# Side-chain substitutions in a nanobody against an SMI1/KNR4 family protein

An isoleucine on a β-strand, offering both a hydrophobic side chain and an accessible backbone, marks the nanobody site on the SMI1/KNR4 family protein of *Flavobacterium alkalisoli*. Charged loops and a helical segment lie nearby. All structures and binding changes described here are computational predictions, not experimental observations.

Target sequence: MLEDIIDILKKNNIKPEPLFVEEINRFEKSCGVIFPATYKSFLQEMGKGAGHFMLGSDVFHKDIVDLSEGAKELIEENNLPQLPENAYVFWMHQGYQVAWFICNGNPNPDVYFFTEGEGSKDYVIMGTFTDFLDIQLQMSGLK

Starting nanobody: EVQLVESGGGLVQAGGSLRLSCVASGITISTHAMAWYRQPPGNERDWVATIYKSSTYYADSVKGRFTVSRDNAKNTLYLQMNSLEPEDTATYYCWDIMKDIWGQGTLVTVSS

Predicted starting complex, target first:
């Protein structure tokens, strides 16, 4: 599911740090949603870290356990619509950027993205979850 | 230096069509997530469309009327706007999502 991304990490001598399946199941249950298959694969392959891939972002297990409150605050301060109940915030960057998807059974959901800034006042759909990871590979200088 | 330059705006009657262009330099547009936004007079910028690889996405207000595309040989992003309405009047901007860089905008005025 993430084979191309894992191959790129290996090519760059990055060893991904997985979450164990039991940890993923407990984490999913605690979040009250059904994680998309591609997100479960992400956690399984690199849920604890991946070297400098996405360094500076809150995306790995230790950093993501309660991003929803920070996301709600950012969205409210910028007068965006409140997130739906089945939204899951999987990524934030330094308190001014946020990404989420909808947990509705799609195995590779669309990613909603918002960044604070003078030029942008609305969120955008920026691809699927796997597209988001591919974009992050480029932004991390890995591809 | 990355630059985005929009063009193709102008005056068009309701029901008409217009194609906007965004010429990029300093990036290869085919590998970037690119978006169109618009800013109606006296309002904030609204998302219009996104393109990444072969995937395209549209705001509900333009779905079925607008088409985003690109020509990789010309390093140019396009927005084809059909069935234009007065509510489409705005300055249209292209945005490189990955670099957080905007063009200067091109004004579209749709008269009734």
């Amino acid at each position: 599911m993430l084979e191309d991304i894992i191959d790129i990490l290996k090519k760059n001598n990055i060893k991904p740090e997985p979450l164990f399946v039991e940890e993923i199941n407990r984490f999913e249950k605690s979040c009250g949603v059904i994680f998309p298959a591609t997100y479960k694969s992400f956690l399984q392959e690199m849920g604890k870290g991946a070297g400098h891939f996405m360094l500076g972002s809150d995306v790995f297990h230790k950093d993501i356990v309660d991003l929803s409150e920070g996301a709600k605050e950012l969205i409210e301060e910028n007068n965006l619509p409140q997130l739906p109940e089945n939204a899951y915030v999987f990524w934030m960057h330094q308190g001014y950027q946020v990404a989420w998807f909808i947990c509705n059974g799609n195995p590779n959901p669309d990613v909603y993205f918002f960044t604070e800034g003078e030029g942008s006042k609305d969120y955008v759909i920026m691809g699927t979850f796997t597209d988001f990871l591919d974009i992050q590979l480029q932004m991390s200088g890995l591809k | 230096e990355v630059q985005l330059v929009e063009s193709g705006g102008g005056l068009v009657q309701a029901g008409g069509s217009l194609r906007l262009s965004c010429v990029a330099s300093g990036i290869t547009i085919s590998t970037h997530a690119m978006a169109w936004y618009r800013q109606p007079p006296g309002n904030e910028r609204d998302w219009v469309a996104t393109i990444y690889k072969s995937s395209t996405y549209y705001a509900d207000s333009v779905k079925g009327r607008f088409t985003v595309s690109r020509d990789n040989a010309k390093n140019t992003l396009y927005l084809q706007m059909n069935s234009l309405e007065p509510e489409d009047t705005a300055t249209y901007y292209c945005w490189d999502i990955m670099k957080d860089i905007w063009g200067q905008g091109t004004l579209v005025t749709v008269s009734s």

Numbering is sequential along each chain, not by an antibody scheme. Substitutions are always in the nanobody. Each variant is built on and compared with the reference, the best design up to that point.

## 1. His32→Met and Ala33→Val

In CDR1, His32 has no persistent target contact and Ala33 grazes target Ile135. The variant ranks worse, and the starting design remains the reference. The complex cannot be modelled reliably, so neither substitution can be singled out.

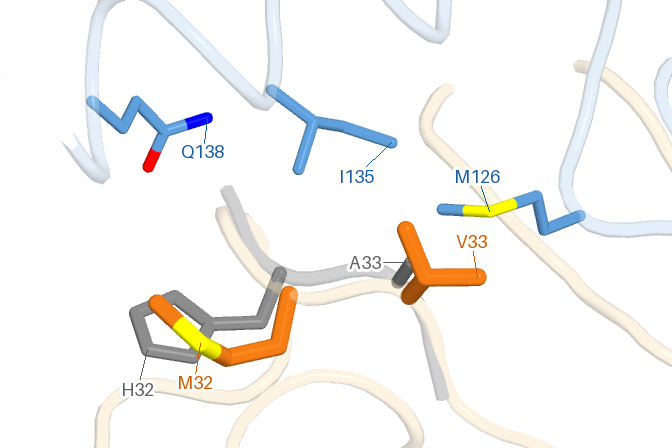
His32→Met and Ala33→Val near target Met126, Ile135 and Gln138, with old side chains gray, new ones orange and target residues blue. The close-ups each come from a single predicted structure, whose polar contacts are dashed; the text goes by what most predictions agree on, which may be fewer bonds.

## 2. Thr50→Leu

Thr50 in CDR2 rests against target Ile125 and hydrogen-bonds to its backbone. Predicted affinity decreases sharply, and leucine is not kept. No dependable binding geometry emerges. Leucine is larger and lacks a hydroxyl, so crowding and loss of the hydrogen bond are plausible causes.

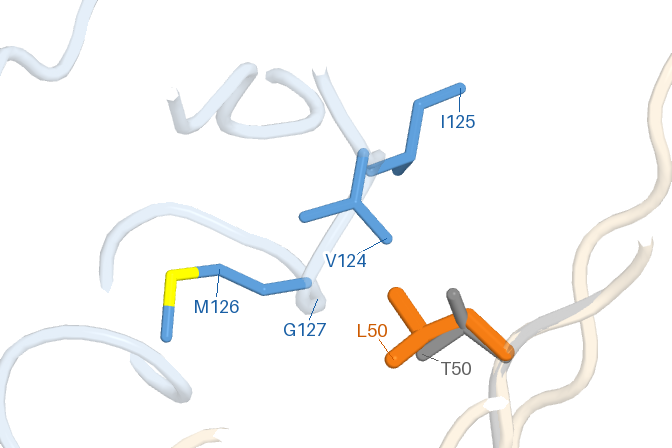
Thr50→Leu, overlaid on the earlier design's pose, beside target Val124 through Gly127.

## 3. Tyr52→Val

Tyr52 in CDR2 lies against the target helix at Asp131 and Ile135, hydrogen-bonding to Asp134 and Gln138. The variant ranks better and becomes the reference.

Valine contacts target Met126, Gly127 and Asp131, while nanobody Met98 gains target Phe113 and Met126. Closer hydrophobic packing may outweigh the loss of the tyrosine hydrogen bonds and of the salt bridge from nanobody Lys53 to target Asp134.

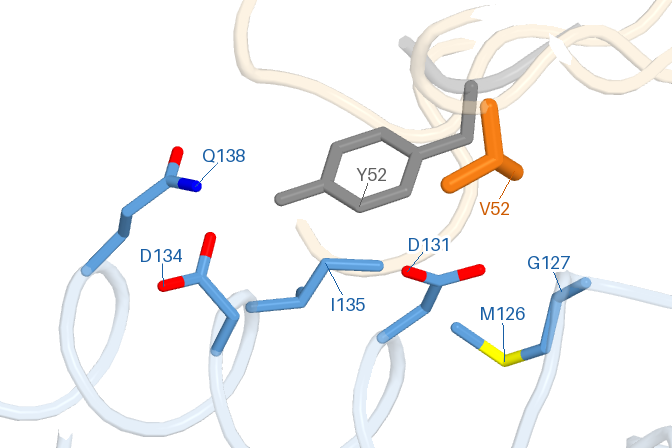
Tyr52→Val among target Met126, Gly127, Asp131, Asp134, Ile135 and Gln138.

## 4. Thr31→Met, Tyr57→Leu, Ile97→Tyr and Asp100→Tyr

Thr31 in CDR1 makes a backbone hydrogen bond with target Gln138. Tyr57 in CDR2 covers target Asp110, Ile125 and Gly127 and hydrogen-bonds to the aspartate. In CDR3, Ile97 meets target Phe113, Val124 and Met126, and Asp100 brushes target Thr115.

The variant is predicted to bind far worse and is dropped. Its placement is uncertain. Disturbing two well-packed positions may be costly, but the individual effects cannot be separated.

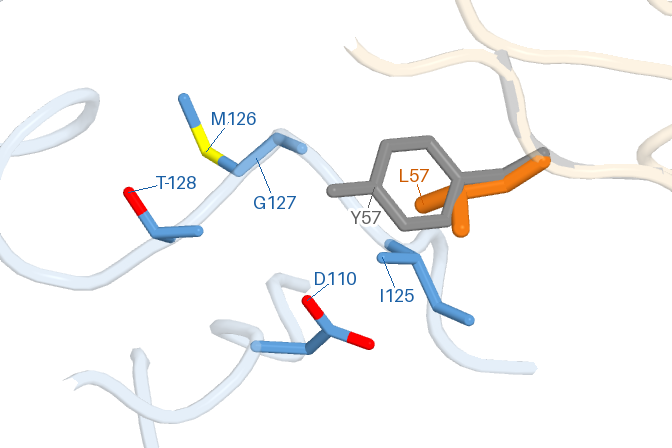
Tyr57→Leu, overlaid on the earlier design's pose, near target Asp110, Ile125 and Gly127.

## 5. Tyr57→Arg

This variant alters only Tyr57, the ring over target Asp110, Ile125 and Gly127. It ranks far worse, leaving the reference unchanged. Arginine could in principle pair with the aspartate, but in this background the model finds no convincing complex, and no contacts are available to explain the loss.

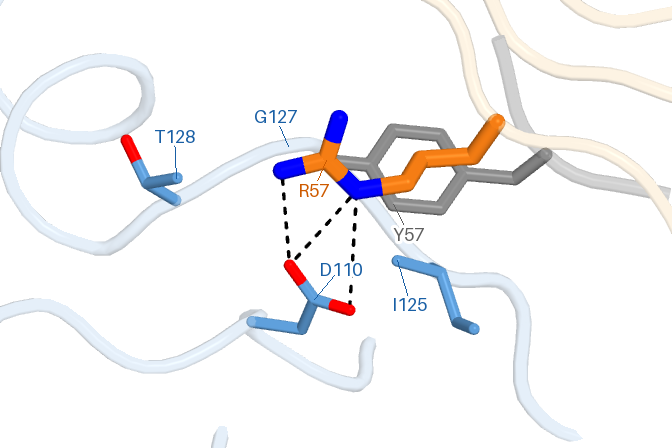
Tyr57→Arg near target Asp110, Ile125, Gly127 and Thr128.

## 6. His32→Tyr and Thr50→Pro

His32 now lightly touches target Gln138, and Thr50 still bonds to the backbone of target Ile125. Predicted affinity decreases greatly, so the pair is discarded. The binding mode is unresolved. Proline, like leucine, removes the hydroxyl and may also distort the nanobody strand, although Tyr32 could contribute.

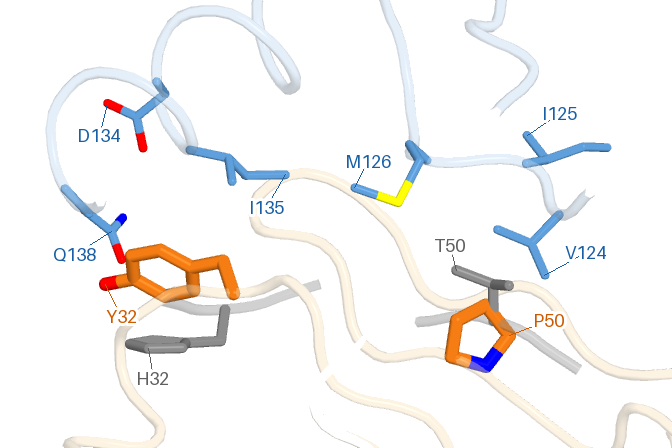
His32→Tyr and Thr50→Pro with target Val124 through Met126, Asp134, Ile135 and Gln138.

## 7. Ala33→Val and Lys99→Asn

Ala33 skims target Met126 and Ile135, and Lys99 in CDR3 skims target Met139. This combination ranks far worse and is not retained. Again, the chains have no reliable arrangement. Val33 is shared with variant 1, making it a suspect, but it is not tested alone.

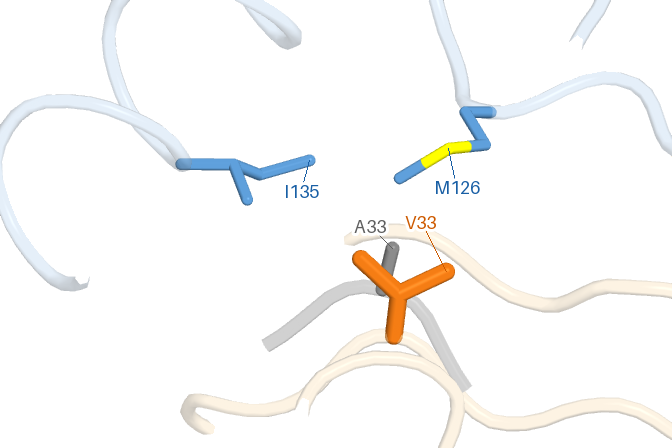
Ala33→Val beside target Met126 and Ile135.

## 8. Asp100→Leu

Asp100 makes only marginal contact with target Thr115. With leucine, the nanobody is predicted to bind better, and this becomes the reference.

Leucine itself only grazes target Gln97, Thr115 and Glu118. Elsewhere, the nanobody's Arg45 gains a backbone hydrogen bond with target Ser120, Trp47 regains target Ile125 and Lys53 recovers its salt bridge, while Tyr57 and Met98 lose some interactions. The benefit may come from this resettling or from removing a negative charge near Glu118.

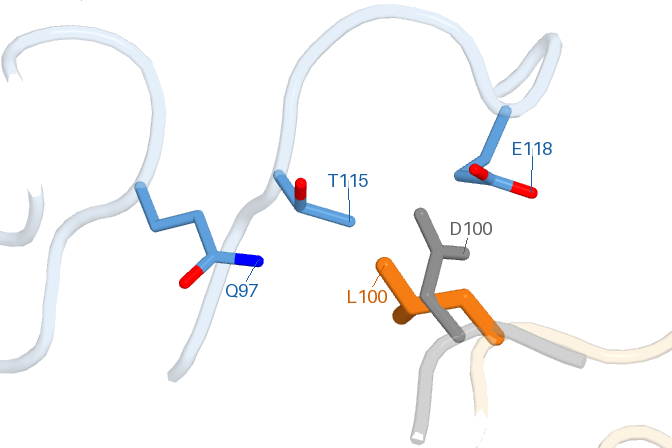
Asp100→Leu near target Gln97, Thr115 and Glu118.

## 9. Thr50→Ser and Tyr57→Phe

Thr50 touches target Ile125 and bonds to its backbone. Tyr57 lies on target Asp110, Ile125 and Gly127, now without a hydrogen bond. Predicted affinity increases, and both substitutions are carried forward.

Serine preserves the backbone bond and phenylalanine preserves the ring contacts, while framework Tyr37 and Arg45 settle against target Ser120. Each substitution apparently trims a dispensable group, though neither can be credited alone.

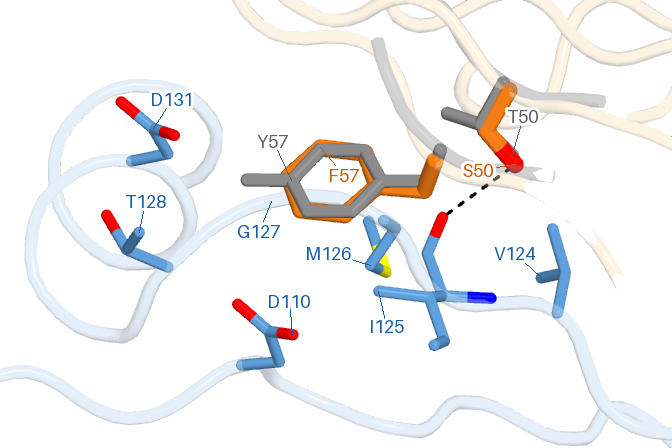
Thr50→Ser and Tyr57→Phe along target Val124 through Thr128, with Asp110 and Asp131.

## 10. Ile97→Val

Ile97 occupies the hydrophobic patch formed by target Phe113, Val124 and Met126. Shortened by one carbon, it gives a variant that ranks far worse and is set aside.

Valine reaches the same residues, but nanobody Tyr37 and Arg45 lose their hold on target Ser120. It may fill the patch less completely, although the contacts do not fully explain so large a loss.

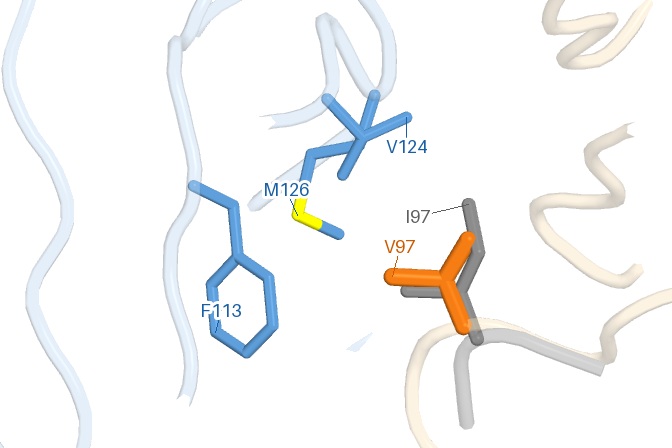
Ile97→Val against target Phe113, Val124 and Met126.

## 11. Val52→Tyr

Val52 sits against target Met126, Gly127 and Asp131. Restoring the original tyrosine is predicted to make binding far worse, so valine stays.

Tyrosine recovers its helix contacts, including hydrogen bonds to target Asp134 and Gln138, but nanobody Trp95 and Trp102 lose contact with target Glu118. In this background, the ring may shift the nanobody at the expense of the opposite edge of the interface.

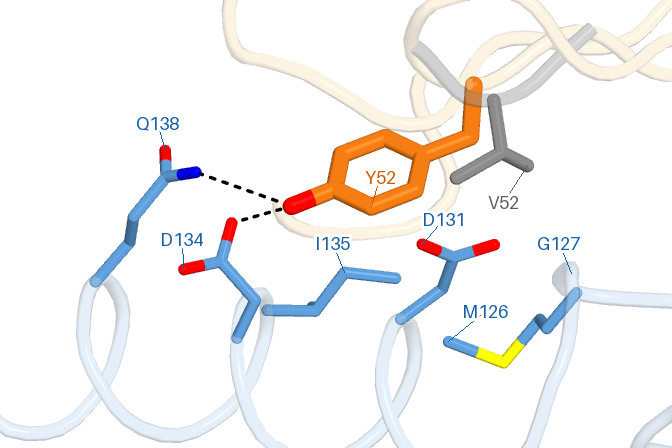
Val52→Tyr with target Met126, Gly127, Asp131, Asp134, Ile135 and Gln138.

## 12. Ile97→Arg

Ile97, bedded on target Phe113, Val124 and Met126, is here exchanged for a long, charged residue. The variant ranks worse and is not adopted.

Arginine keeps Phe113 and Met126 but loses Val124, and the framework contacts with target Ser120 disappear. Its aliphatic stem may partly replace isoleucine, which could explain a milder loss than with valine, but its charge gains no salt bridge.

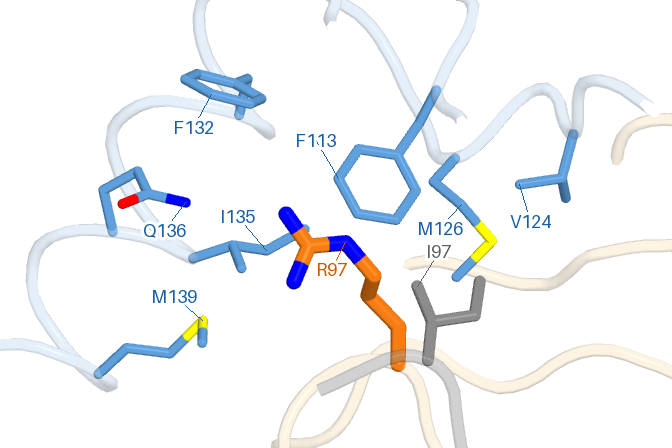
Ile97→Arg amid target Phe113, Val124, Met126, Phe132, Ile135 and Met139.

## 13. Val52→Tyr, Ser54→Asp, Phe57→Arg and Leu100→Asp

Val52 touches target Met126, Gly127 and Asp131, while Ser54 in CDR2 has no lasting partner. Phe57 covers target Asp110, Ile125 and Gly127, and Leu100 rests on target Glu118. Predicted affinity increases, and all four substitutions enter the reference.

Arg57 keeps the ring's contacts and adds a salt bridge to target Asp110. Tyr52 again hydrogen-bonds to target Asp134 and Gln138, Asp54 remains free, and Asp100 brushes target Thr115. Nanobody Tyr37 regains a hydrogen bond to the backbone of target Asp122.

Tyr52 and Arg57 each ranked far worse when introduced alone into earlier references, and Asp100 reverses an earlier gain. Their value therefore seems to depend on the surrounding sequence, perhaps because the combination seats the nanobody differently.

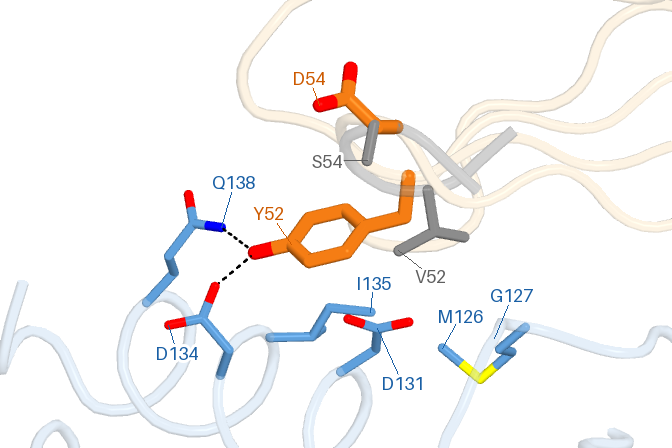
Val52→Tyr and Ser54→Asp near target Met126, Gly127, Asp131, Asp134, Ile135 and Gln138.

## 14. Lys53→Asn and Trp95→Val

Lys53 in CDR2 forms a salt bridge with target Asp134 but also lies near the positive charge of target Lys143. Trp95 in CDR3 contacts target Phe113, Thr115, Lys121 and Val124. The variant ranks better and becomes the reference.

Asn53 only grazes Asp134, and Val95 has no stable contact. Nanobody Tyr37 loses target Tyr123 and Val124 but settles against Asp122, while Arg45 bonds to the backbone of target Glu118. Removing the bulky indole may let that loop approach the framework, and asparagine may relieve charge repulsion. The two effects are not separated.

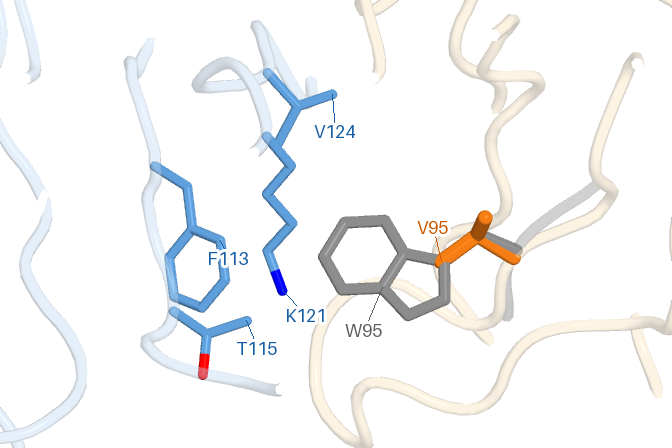
Trp95→Val near target Phe113, Thr115, Lys121 and Val124.

## 15. Tyr52→Arg and Arg57→Gly

Tyr52 lies along target Asp131, Asp134 and Ile135, hydrogen-bonding to Asp134, and Arg57 bridges to target Asp110. The variant is predicted to bind far worse, and the reference stands. No trustworthy complex results. Glycine cannot supply the packing or charge of Arg57, a likely cost, while the effect of Arg52 alone is unknown.

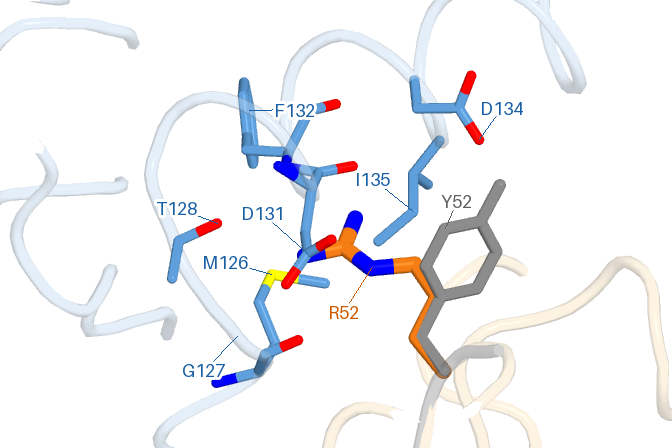
Tyr52→Arg, overlaid on the earlier design's pose, near target Met126, Asp131, Asp134 and Ile135.

## 16. Thr31→Asn, Ala33→Met, Tyr52→Phe and Arg57→Lys

Thr31 touches target Gln138, Ala33 touches target Ile135, and Tyr52 and Arg57 engage target Asp134 and Asp110, respectively. Predicted affinity decreases steeply, and the set is rejected. Its orientation on the target is unclear. Crowding at position 33, loss of the tyrosine hydroxyl and altered salt-bridge geometry could each contribute.

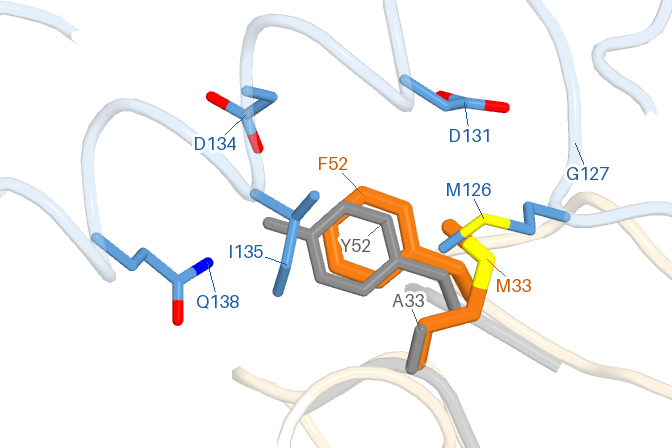
Ala33→Met and Tyr52→Phe near target Met126, Asp131, Asp134, Ile135 and Gln138.

## The resulting design

Variant 14 is the best overall, ranking far better than the start, with a confidently predicted interface. Its net substitutions are Thr50→Ser, Lys53→Asn, Ser54→Asp, Tyr57→Arg and Trp95→Val.

Final nanobody: EVQLVESGGGLVQAGGSLRLSCVASGITISTHAMAWYRQPPGNERDWVASIYNDSTRYADSVKGRFTVSRDNAKNTLYLQMNSLEPEDTATYYCVDIMKDIWGQGTLVTVSS

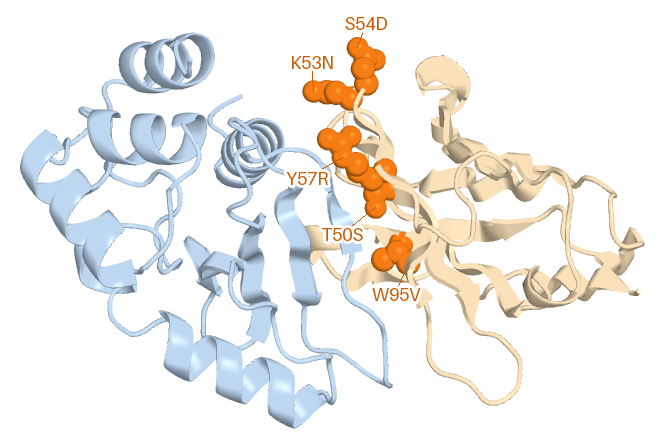
The final complex, with the target pale blue, the nanobody pale orange and side chains differing from the start as orange spheres.

## What the predictions favor

The predictions favor hydrophobic cover for the target's strands. Nanobody Trp47 lies on Val124 and Ile125, Met98 spans Trp91, Phe113, Met126 and Met139, and Ile97 fills the patch at Phe113, Val124 and Met126, where it outranks both valine and arginine. Position 50 suits a small hydroxyl-bearing residue that bonds to the backbone of target Ile125.

Around this core, nanobody position 57 suits an aromatic ring or, in a compatible background, an arginine paired with target Asp110. Position 52 accepts valine against the strand or tyrosine against the helix, again depending on context. Framework Tyr37 and Arg45 hold the backbone of the target loop from Glu118 to Asp122. Position 100 accepts leucine or aspartate, the latter pairing with target Lys121 in the final design, and position 95 need not be bulky.

The predictions argue against removing the hydroxyl at position 50, shortening or charging Ile97 and, less certainly, enlarging Ala33 or placing leucine or glycine at position 57. Substitutions at positions 52 and 57 are best evaluated together with the rest of the sequence.